Designing a nanobody against a GIY-YIG domain-containing protein

The target, a GIY-YIG domain-containing protein from Alphaproteobacteria: MLVFSRQPRGRNRSNLDLSQLQRRGQNFVYIIGSNDGGIWRSYVGWTIDLEARLDAHNTGKGAKSTRGRHWQLLYAEKHPTRGEAMSREWHLKRDRIFRKAVLPT

The starting nanobody, numbered sequentially along its chain: EVQLVESGGGLVQAGGSLRLSCAASGFTGSFNQVTWYRQAPGKEREWVAAILRSGNTLYADSVKGRFTISRDNSKNTVYLQMNSLKPEDTAVYYCNVQLYTSSGRLSEYWGQGTQVTVSS

Backbone model:
Amino acid sequence: MLVFSRQPRGRNRSNLDLSQLQRRGQNFVYIIGSNDGGIWRSYVGWTIDLEARLDAHNTGKGAKSTRGRHWQLLYAEKHPTRGEAMSREWHLKRDRIFRKAVLPT
Amino acid sequence: EVQLVESGGGLVQAGGSLRLSCAASGFTGSFNQVTWYRQAPGKEREWVAAILRSGNTLYADSVKGRFTISRDNSKNTVYLQMNSLKPEDTAVYYCNVQLYTSSGRLSEYWGQGTQVTVSS
């Protein structure tokens, strides 16, 4: 269900709003990690745009708990619906074994 | 351009083994994550296994102990060794490759899928 981006596109004056949709079919559950002094911290989230969300975490616009750290993407999985992604995020946040397995050793 | 070629699928008796391959070519950069998904007729696509940049591996509960994901960096190929196959493993298996480029862009690629059929 993943979409590969292609650039560029031609101009038109039609209100082909379809060129601006696109984000609704991409539902990611992700784990980002930050290493500070040799100690890893992780954060689990969901998003429709991984790159934008990672940038938000790294510029202090993501979540209060991620402020002030540098984050890198450690894991991502895609789900066909928002509901599935949100449900998976909820469970993954609480899956200590999975989260530990994601961290670099 | 990046191309993914999946192979290794086929018809196998229950209890048998198959090894799927996902070979990538035409890219510069490094894998961030390679993930196998599968989809049986009439069902939603299901996450199966992943191998991370670190080399760490992750498995769905339904395949733990039977499937092993591995990577051969010299061939840019990821394998899914499937042992003790069951009829419920019958599906089209897709590999999904995430690349994290030096420019910070995350790109994802899918293979066309390879059929696995496990008969009883």
């Amino acid at each position: 269900m993943l979409v590969f981006s292609r650039q560029p596109r031609g101009r038109n004056r039609s209100n082909l709003d379809l060129s601006q949709l696109q984000r609704r079919g991409q539902n990611f559950v992700y784990i980002i990690g930050s290493n500070d002094g040799g100690i890893w911290r992780s954060y689990v989230g969901w998003t429709i745009d991984l790159e934008a969300r990672l940038d938000a975490h790294n510029t202090g616009k993501g979540a209060k708990s991620t402020r002030g750290r540098h984050w890198q993407l450690l894991y991502a999985e895609k789900h066909p619906t928002r509901g599935e992604a949100m449900s998976r995020e909820w469970h993954l946040k609480r899956d200590r074994i999975f989260r530990k397995a994601v961290l670099p050793t | 351009e990046v191309q993914l070629v999946e192979s290794g699928g086929g018809l196998v008796q229950a209890g048998g083994s198959l090894r799927l391959s996902c070979a990538a070519s035409g890219f510069t950069g490094s894998f961030n994550q390679v993930t196998w998904y599968r989809q049986a007729p009439g069902k939603e696509r299901e996450w199966v296994a992943a191998i991370l940049r670190s080399g760490n591996t992750l498995y769905a509960d339904s395949v733990k102990g039977r499937f092993t994901i591995s990577r051969d960096n010299s061939k840019n190929t990821v394998y899914l060794q499937m042992n003790s196959l069951k009829p419920e493993d019958t599906a089209v298996y897709y590999c999904n490759v995430q690349l994290y480029t030096s420019s910070g862009r995350l790109s994802e690629y899918w293979g066309q899928g390879t059929q696995v059929t496990v008969s009883s």

All structures and binding changes here are computed predictions, not experimental observations.

Problem: The binder's Ser54, in CDR2, rests against target Pro104. Its Leu106, in CDR3, touches target Leu50 and hydrogen-bonds through its backbone to Glu51. If only predicted gains in binding are worth keeping, does S54N+L106I qualify?

Solution: It qualifies; predicted binding goes up, and this becomes the working design. The binder repositions, Asn54 hydrogen-bonds to the backbone of target Leu103, and Ile106 meets target Leu50 and Leu73. Either the polar link or the wider hydrophobic contact could be responsible.

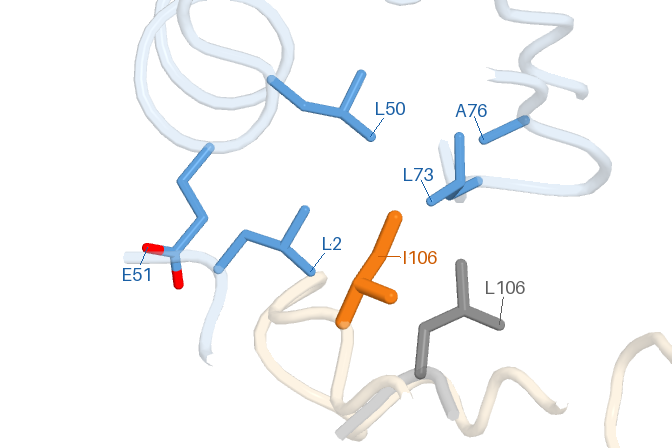
L106I near target Leu50, Glu51 and Leu73, with the old side chain gray, the new one orange and target residues blue. The close-ups each come from a single predicted structure, whose polar contacts are dashed; only those that persist from model to model count as bonds in the text.

Problem: Gln98, in the binder's CDR3, grazes target Ala76. Could you say whether Q98H is favourable for binding?

Solution: No, it is predicted to be unfavourable. His98 only brushes target Phe28, Leu50 and Ala76, and as the binder moves, its Glu108 stops packing against target Lys78. A polar ring may suit this nonpolar patch poorly.

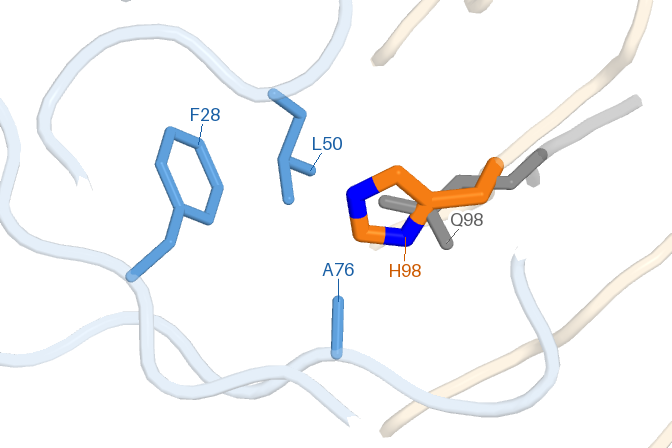
Q98H beside target Phe28, Leu50 and Ala76.

Problem: The binder's Gly104, in CDR3, lightly touches Glu51 and Leu54 on a target helix. Does G104E raise, lower or preserve binding?

Solution: It lowers predicted binding. The binder shifts and Glu104 finds no lasting partner. A negative charge may be unwelcome near the target's acidic Glu51 and hydrophobic Leu54.

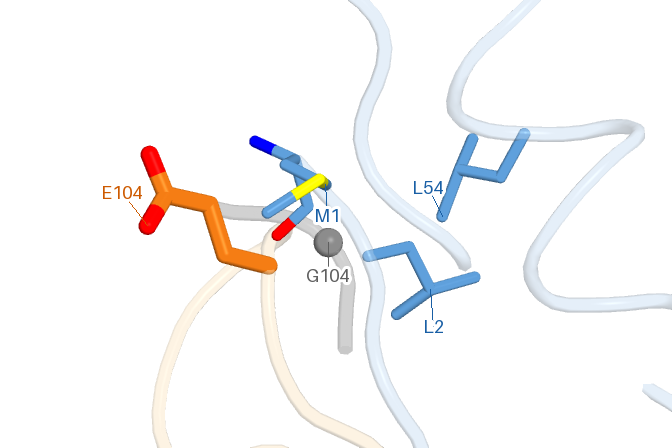
G104E with target Met1, Leu2 and Leu54.

Problem: Further along CDR3 from that same glycine, the binder's Glu108 lies against target Phe4 and Lys78, forming a salt bridge with the lysine. Does G104P+E108W compromise binding relative to the working design?

Solution: Yes, severely, according to the prediction. The model cannot place the binder reliably, so there are no new contacts to interpret. Proline restricts the backbone and tryptophan cannot form a salt bridge, but their effects cannot be separated.

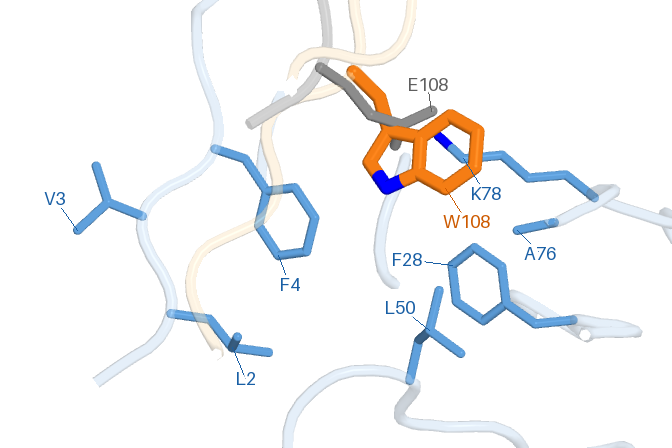
E108W with target Phe4, Phe28 and Lys78.

Problem: The binder's Gln98 still makes only glancing contact with target Ala76. Does Q98M qualify as an improvement?

Solution: It does; predicted binding rises, and Met98 joins the working design. It settles against target Ala76, and in the adjusted complex the binder's Ile106 gains contact with target Glu51 and its Trp110 with target Lys78. A flexible, nonpolar side chain probably fits here better than glutamine or histidine. The gain comes despite the binder's Arg45 approaching the similarly charged Lys78.

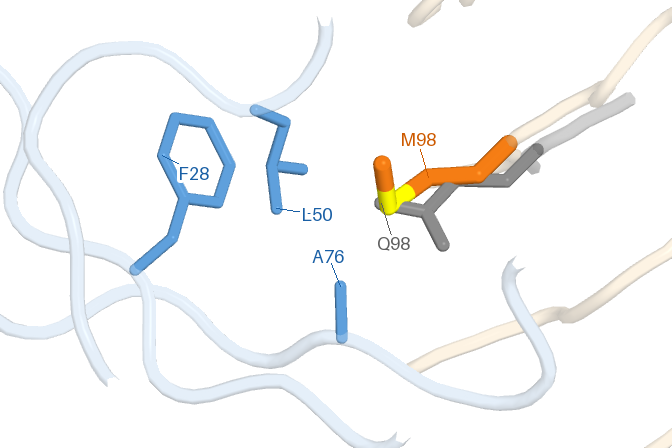
Q98M beside target Phe28, Leu50 and Ala76.

Problem: Arg105, in the binder's CDR3, now forms a salt bridge with target Glu51. Would R105K be a favourable change?

Solution: It is predicted to be neutral, and arginine stays. Lys105 scarcely reaches target Glu51, which suggests the salt bridge adds little.

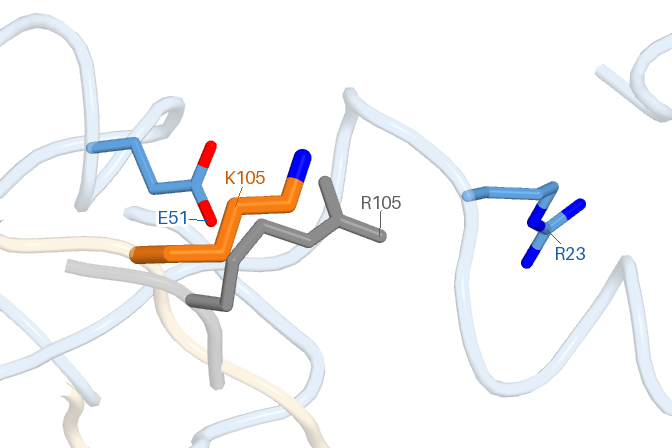
R105K with target Arg23 and Glu51.

Problem: Starting again from that salt bridge between binder Arg105 and target Glu51, does R105H raise, lower or preserve binding?

Solution: It roughly preserves predicted binding and is not adopted. His105 hydrogen-bonds to target Glu51 instead. The position appears tolerant, perhaps because water competes for these polar interactions.

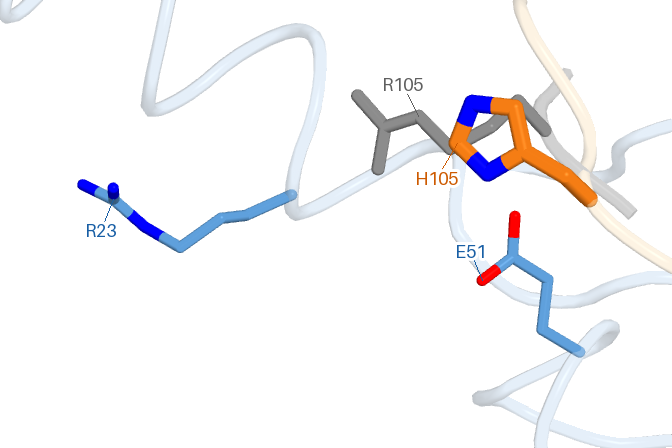
R105H with target Arg23 and Glu51.

Problem: The binder's Ile106 sits against target Leu50, Glu51 and Leu73, with a backbone hydrogen bond to Glu51. Does the reversal I106L compromise binding?

Solution: Yes, predicted binding falls. Leu106 keeps the hydrogen bond but loses the packing. Isoleucine branches closer to the backbone, and that shape seems to fit better, suggesting it contributed to the first round's gain.

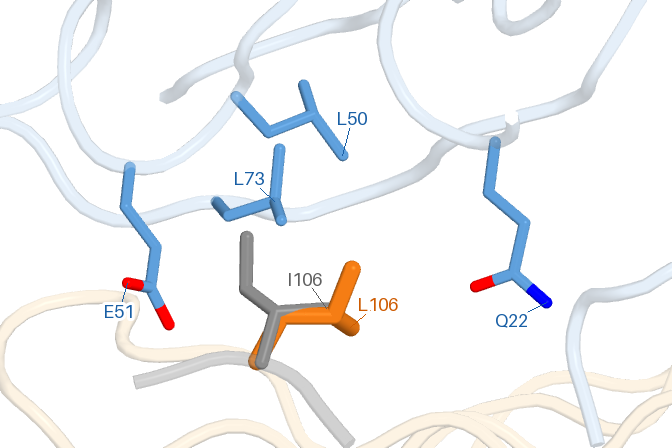
I106L among target Leu50, Glu51 and Leu73.

Problem: In the binder's CDR3, Tyr100 leans on target Leu73 and Glu108 pairs with target Lys78. Does Y100I+E108Q earn a place by improving binding?

Solution: It doesn't; predicted binding drops sharply. In the altered complex Ile100 still touches target Leu73, while Gln108 leaves Lys78 to hydrogen-bond with target Gln26 and rest against Phe28. The lost salt bridge is a plausible cause, though losing the aromatic ring could also matter.

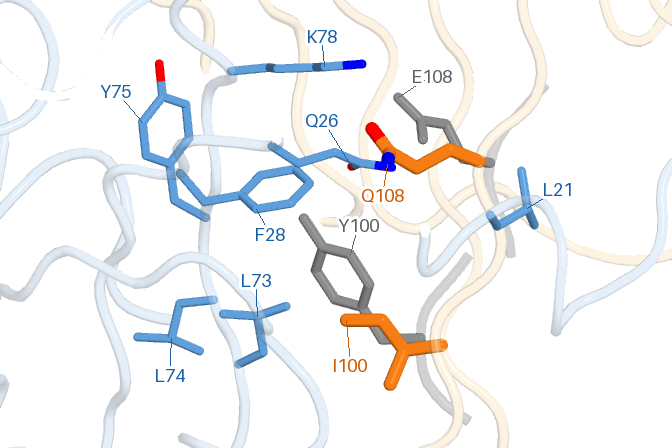
Y100I+E108Q with target Gln26, Phe28, Leu73 and Lys78.

Problem: Leu58, in the binder's CDR2, nestles against target Tyr75 and Phe98. Could you say whether L58G is favourable?

Solution: No, it is predicted to be strongly unfavourable. Gly58 hardly touches target Phe98, and the binder's framework Trp47 loses its packing with both aromatic residues. Binder Asn56 gains contact with target Ala101, but removing leucine probably hollows out a shared hydrophobic cluster.

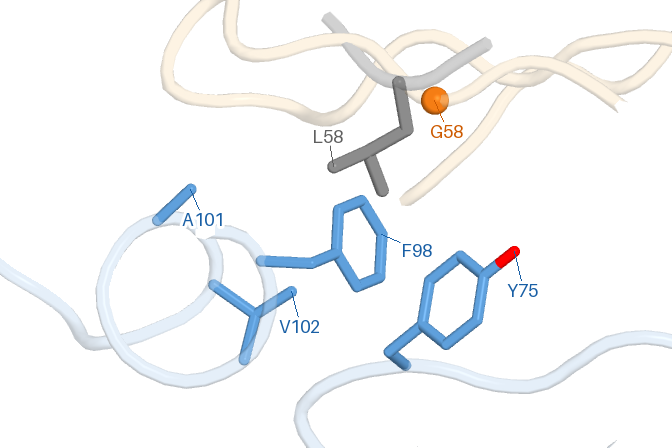
L58G facing target Tyr75, Phe98, Ala101 and Val102.

Problem: With the binder's Leu58 again against target Tyr75 and Phe98, does L58Y raise, lower or preserve binding?

Solution: It greatly lowers predicted binding. Tyr58 touches target Leu92 and Phe98 and hydrogen-bonds to Asp95, but leaves Tyr75. The binder moves, and its Trp47 parts from target Phe98. The larger side chain apparently disturbs the cluster more than its new contacts can repay.

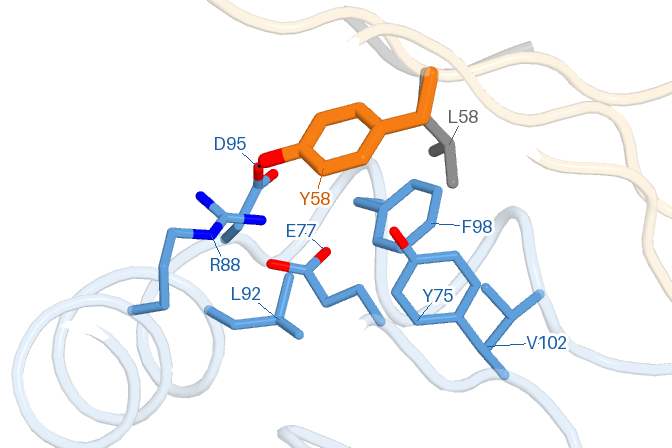
L58Y with target Tyr75, Leu92, Asp95 and Phe98.

Problem: The binder's Ile106 contacts target Leu50, Glu51 and Leu73. Does I106K compromise binding relative to the working design?

Solution: Yes, the model expects weaker binding. Lys106 lies against target Phe28 and Leu50, losing Leu73 and the backbone hydrogen bond to Glu51. It forms no salt bridge with that glutamate, so its charge probably sits uncompensated among hydrophobic neighbours.

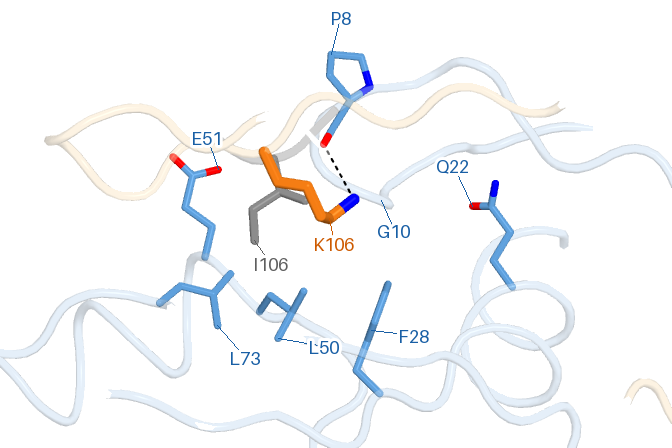
I106K among target Phe28, Leu50, Glu51 and Leu73.

Problem: The binder's Met98 rests against target Ala76, and its Gly104 skims target Glu51 and Leu54. Does M98F+G104N qualify as a gain?

Solution: It doesn't; predicted binding is about flat, and the pair is set aside. With some repositioning, binder Phe98 meets target Phe28 and Ala76, while Asn104 touches target Leu54 and hydrogen-bonds to the backbone of Trp71. Both mutations may be harmless, or one may offset the other.

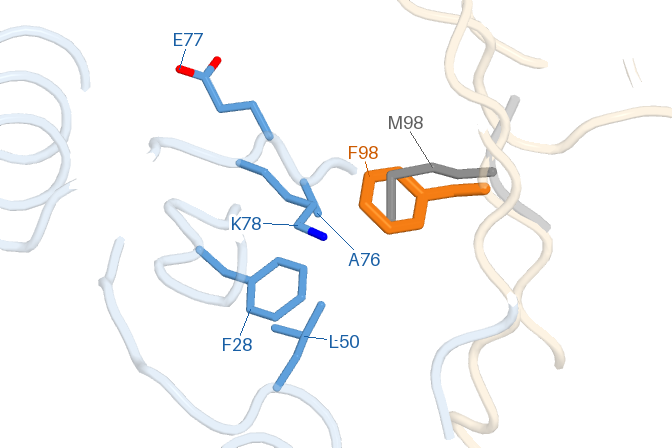
M98F with target Phe28, Leu50 and Ala76.

Problem: The binder's Asn54 hydrogen-bonds to the backbone of target Leu103, and its Glu108 forms a salt bridge with target Lys78. Is N54G+E108D favourable?

Solution: It is predicted to be neither favourable nor harmful, so the working design stands. Asp108 keeps the salt bridge. Gly54 loses contact, but the binder resettles, its Asn56 taking over the bond to Leu103 and its Leu58 reaching target Ala101 and Val102. Retained charge and help from neighbours may explain the tolerance.

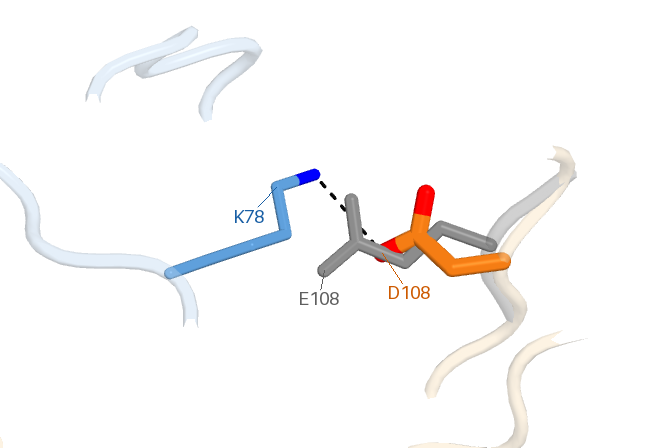
E108D beside target Lys78, with the old binder superimposed on the new pose.

Problem: The binder's Tyr100 lies against Leu73 on a target strand. Does Y100W raise, lower or preserve binding?

Solution: It raises predicted binding, and Trp100 enters the working design. It covers target Leu73 and Leu74 and hydrogen-bonds to the Leu73 backbone. The broad indole ring, which carries a hydrogen-bond donor, seems well suited to this strand. Binder Arg45 also no longer sits close to target Lys78, possibly easing repulsion.

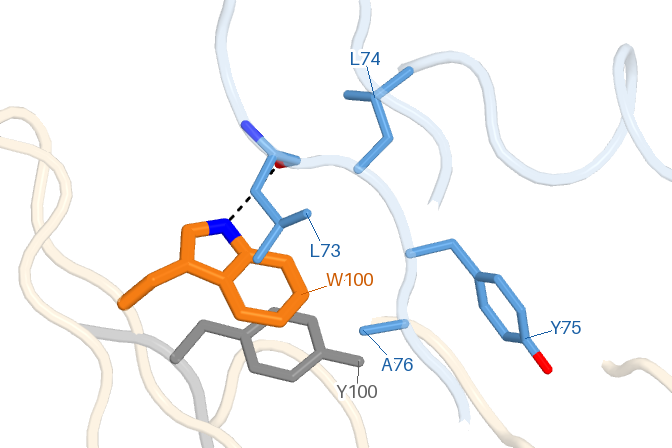
Y100W along target Leu73, Leu74, Tyr75 and Ala76.

Problem: Ser107, in the binder's CDR3, has no consistent contact with the target. Does S107W compromise binding?

Solution: No, it about matches the working design in predicted binding, and serine stays. The binder moves, but Trp107 merely brushes target Arg6. The added bulk probably finds too little surface to bury.

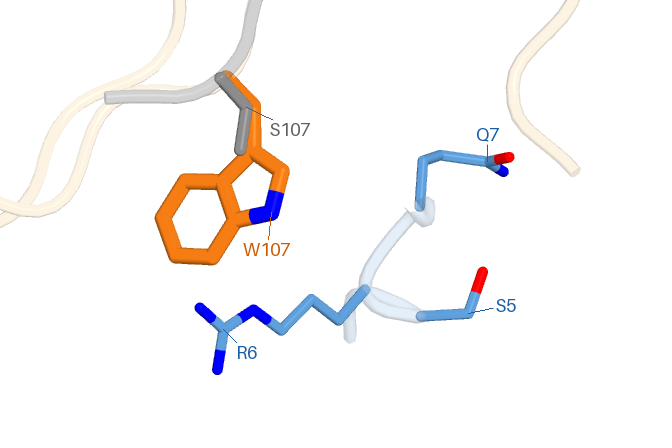
S107W near target Ser5, Arg6 and Gln7.

Problem: The binder's Leu58 remains against target Tyr75 and Phe98. If a mutation must improve binding to be kept, does L58H qualify?

Solution: It doesn't; predicted binding goes down. In the shifted complex His58 keeps target Phe98 but loses Tyr75, as glycine and tyrosine do. Leucine's size and nonpolar character seem to let it span both rings.

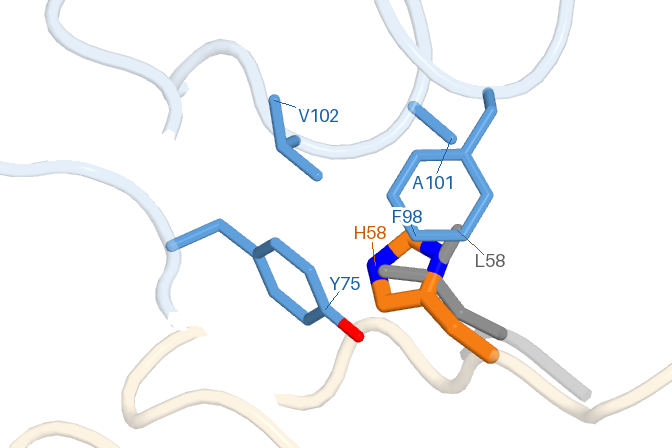
L58H facing target Tyr75, Phe98, Ala101 and Val102.

Problem: Gln33, in the binder's CDR1, touches target Tyr75 and hydrogen-bonds to the backbone of Ala76. Could you say whether Q33L is favourable?

Solution: It is predicted to be neutral, so glutamine stays. Leu33 lies against target Tyr75 and Ala76 without the hydrogen bond, and binder Trp47 loses its packing with Tyr75. New hydrophobic contact may roughly balance those losses.

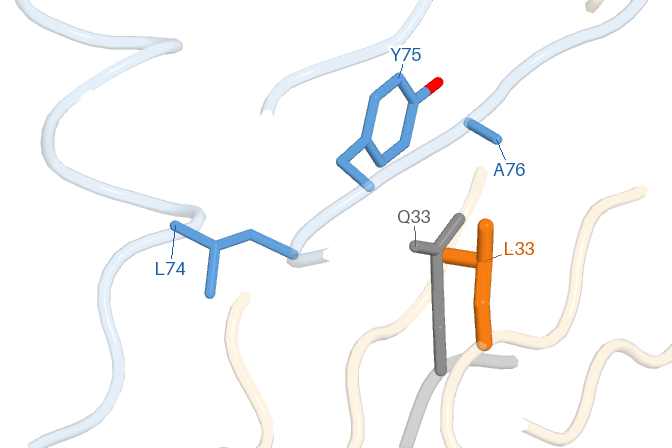
Q33L beside target Leu74, Tyr75 and Ala76.

The best design overall carries S54N+Q98M+Y100W+L106I. It is predicted to bind far better than the starting nanobody, with a confidently modelled interface.

Its sequence: EVQLVESGGGLVQAGGSLRLSCAASGFTGSFNQVTWYRQAPGKEREWVAAILRNGNTLYADSVKGRFTISRDNSKNTVYLQMNSLKPEDTAVYYCNVMLWTSSGRISEYWGQGTQVTVSS

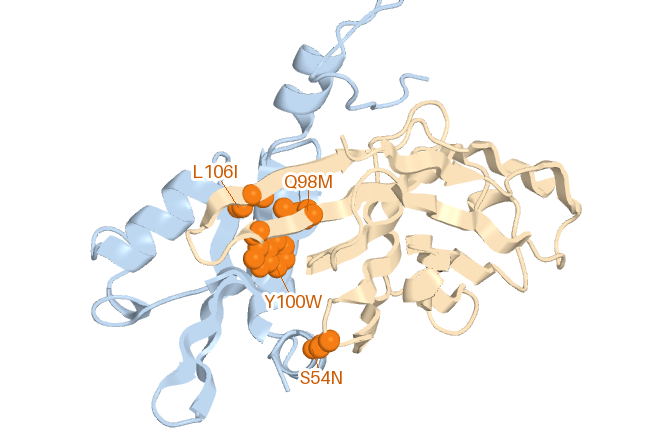
The final complex, with the target pale blue, the binder pale orange and the side chains that differ from the start as orange spheres.

The predictions favour a binder that covers the target's strand from Leu73 to Lys78 and the neighbouring helices with well-fitted hydrophobic side chains. In CDR3, that means tryptophan at 100 against target Leu73 and Leu74, methionine at 98 against Ala76, and isoleucine at 106 against Leu50 and Leu73. In CDR2, it means leucine at 58, working with framework Trp47 against target Tyr75 and Phe98.

An acidic residue at binder position 108, facing target Lys78, also appears favoured, although it is only ever changed alongside another mutation. The binder's Gln33, Tyr37, Asn54 and Asn56 hydrogen-bond to the target backbone, but those at 33 and 54 look replaceable. Binder positions 105 and 107 tolerate the substitutions tried without predicted gain.

The predictions argue against glycine, tyrosine or histidine at binder position 58, histidine at 98, glutamate at 104, and leucine or lysine at 106, as well as both paired mutations that remove the charge at 108. Extra contacts do not ensure better predicted binding here, especially when they come at the expense of the packing around target Tyr75 and Phe98.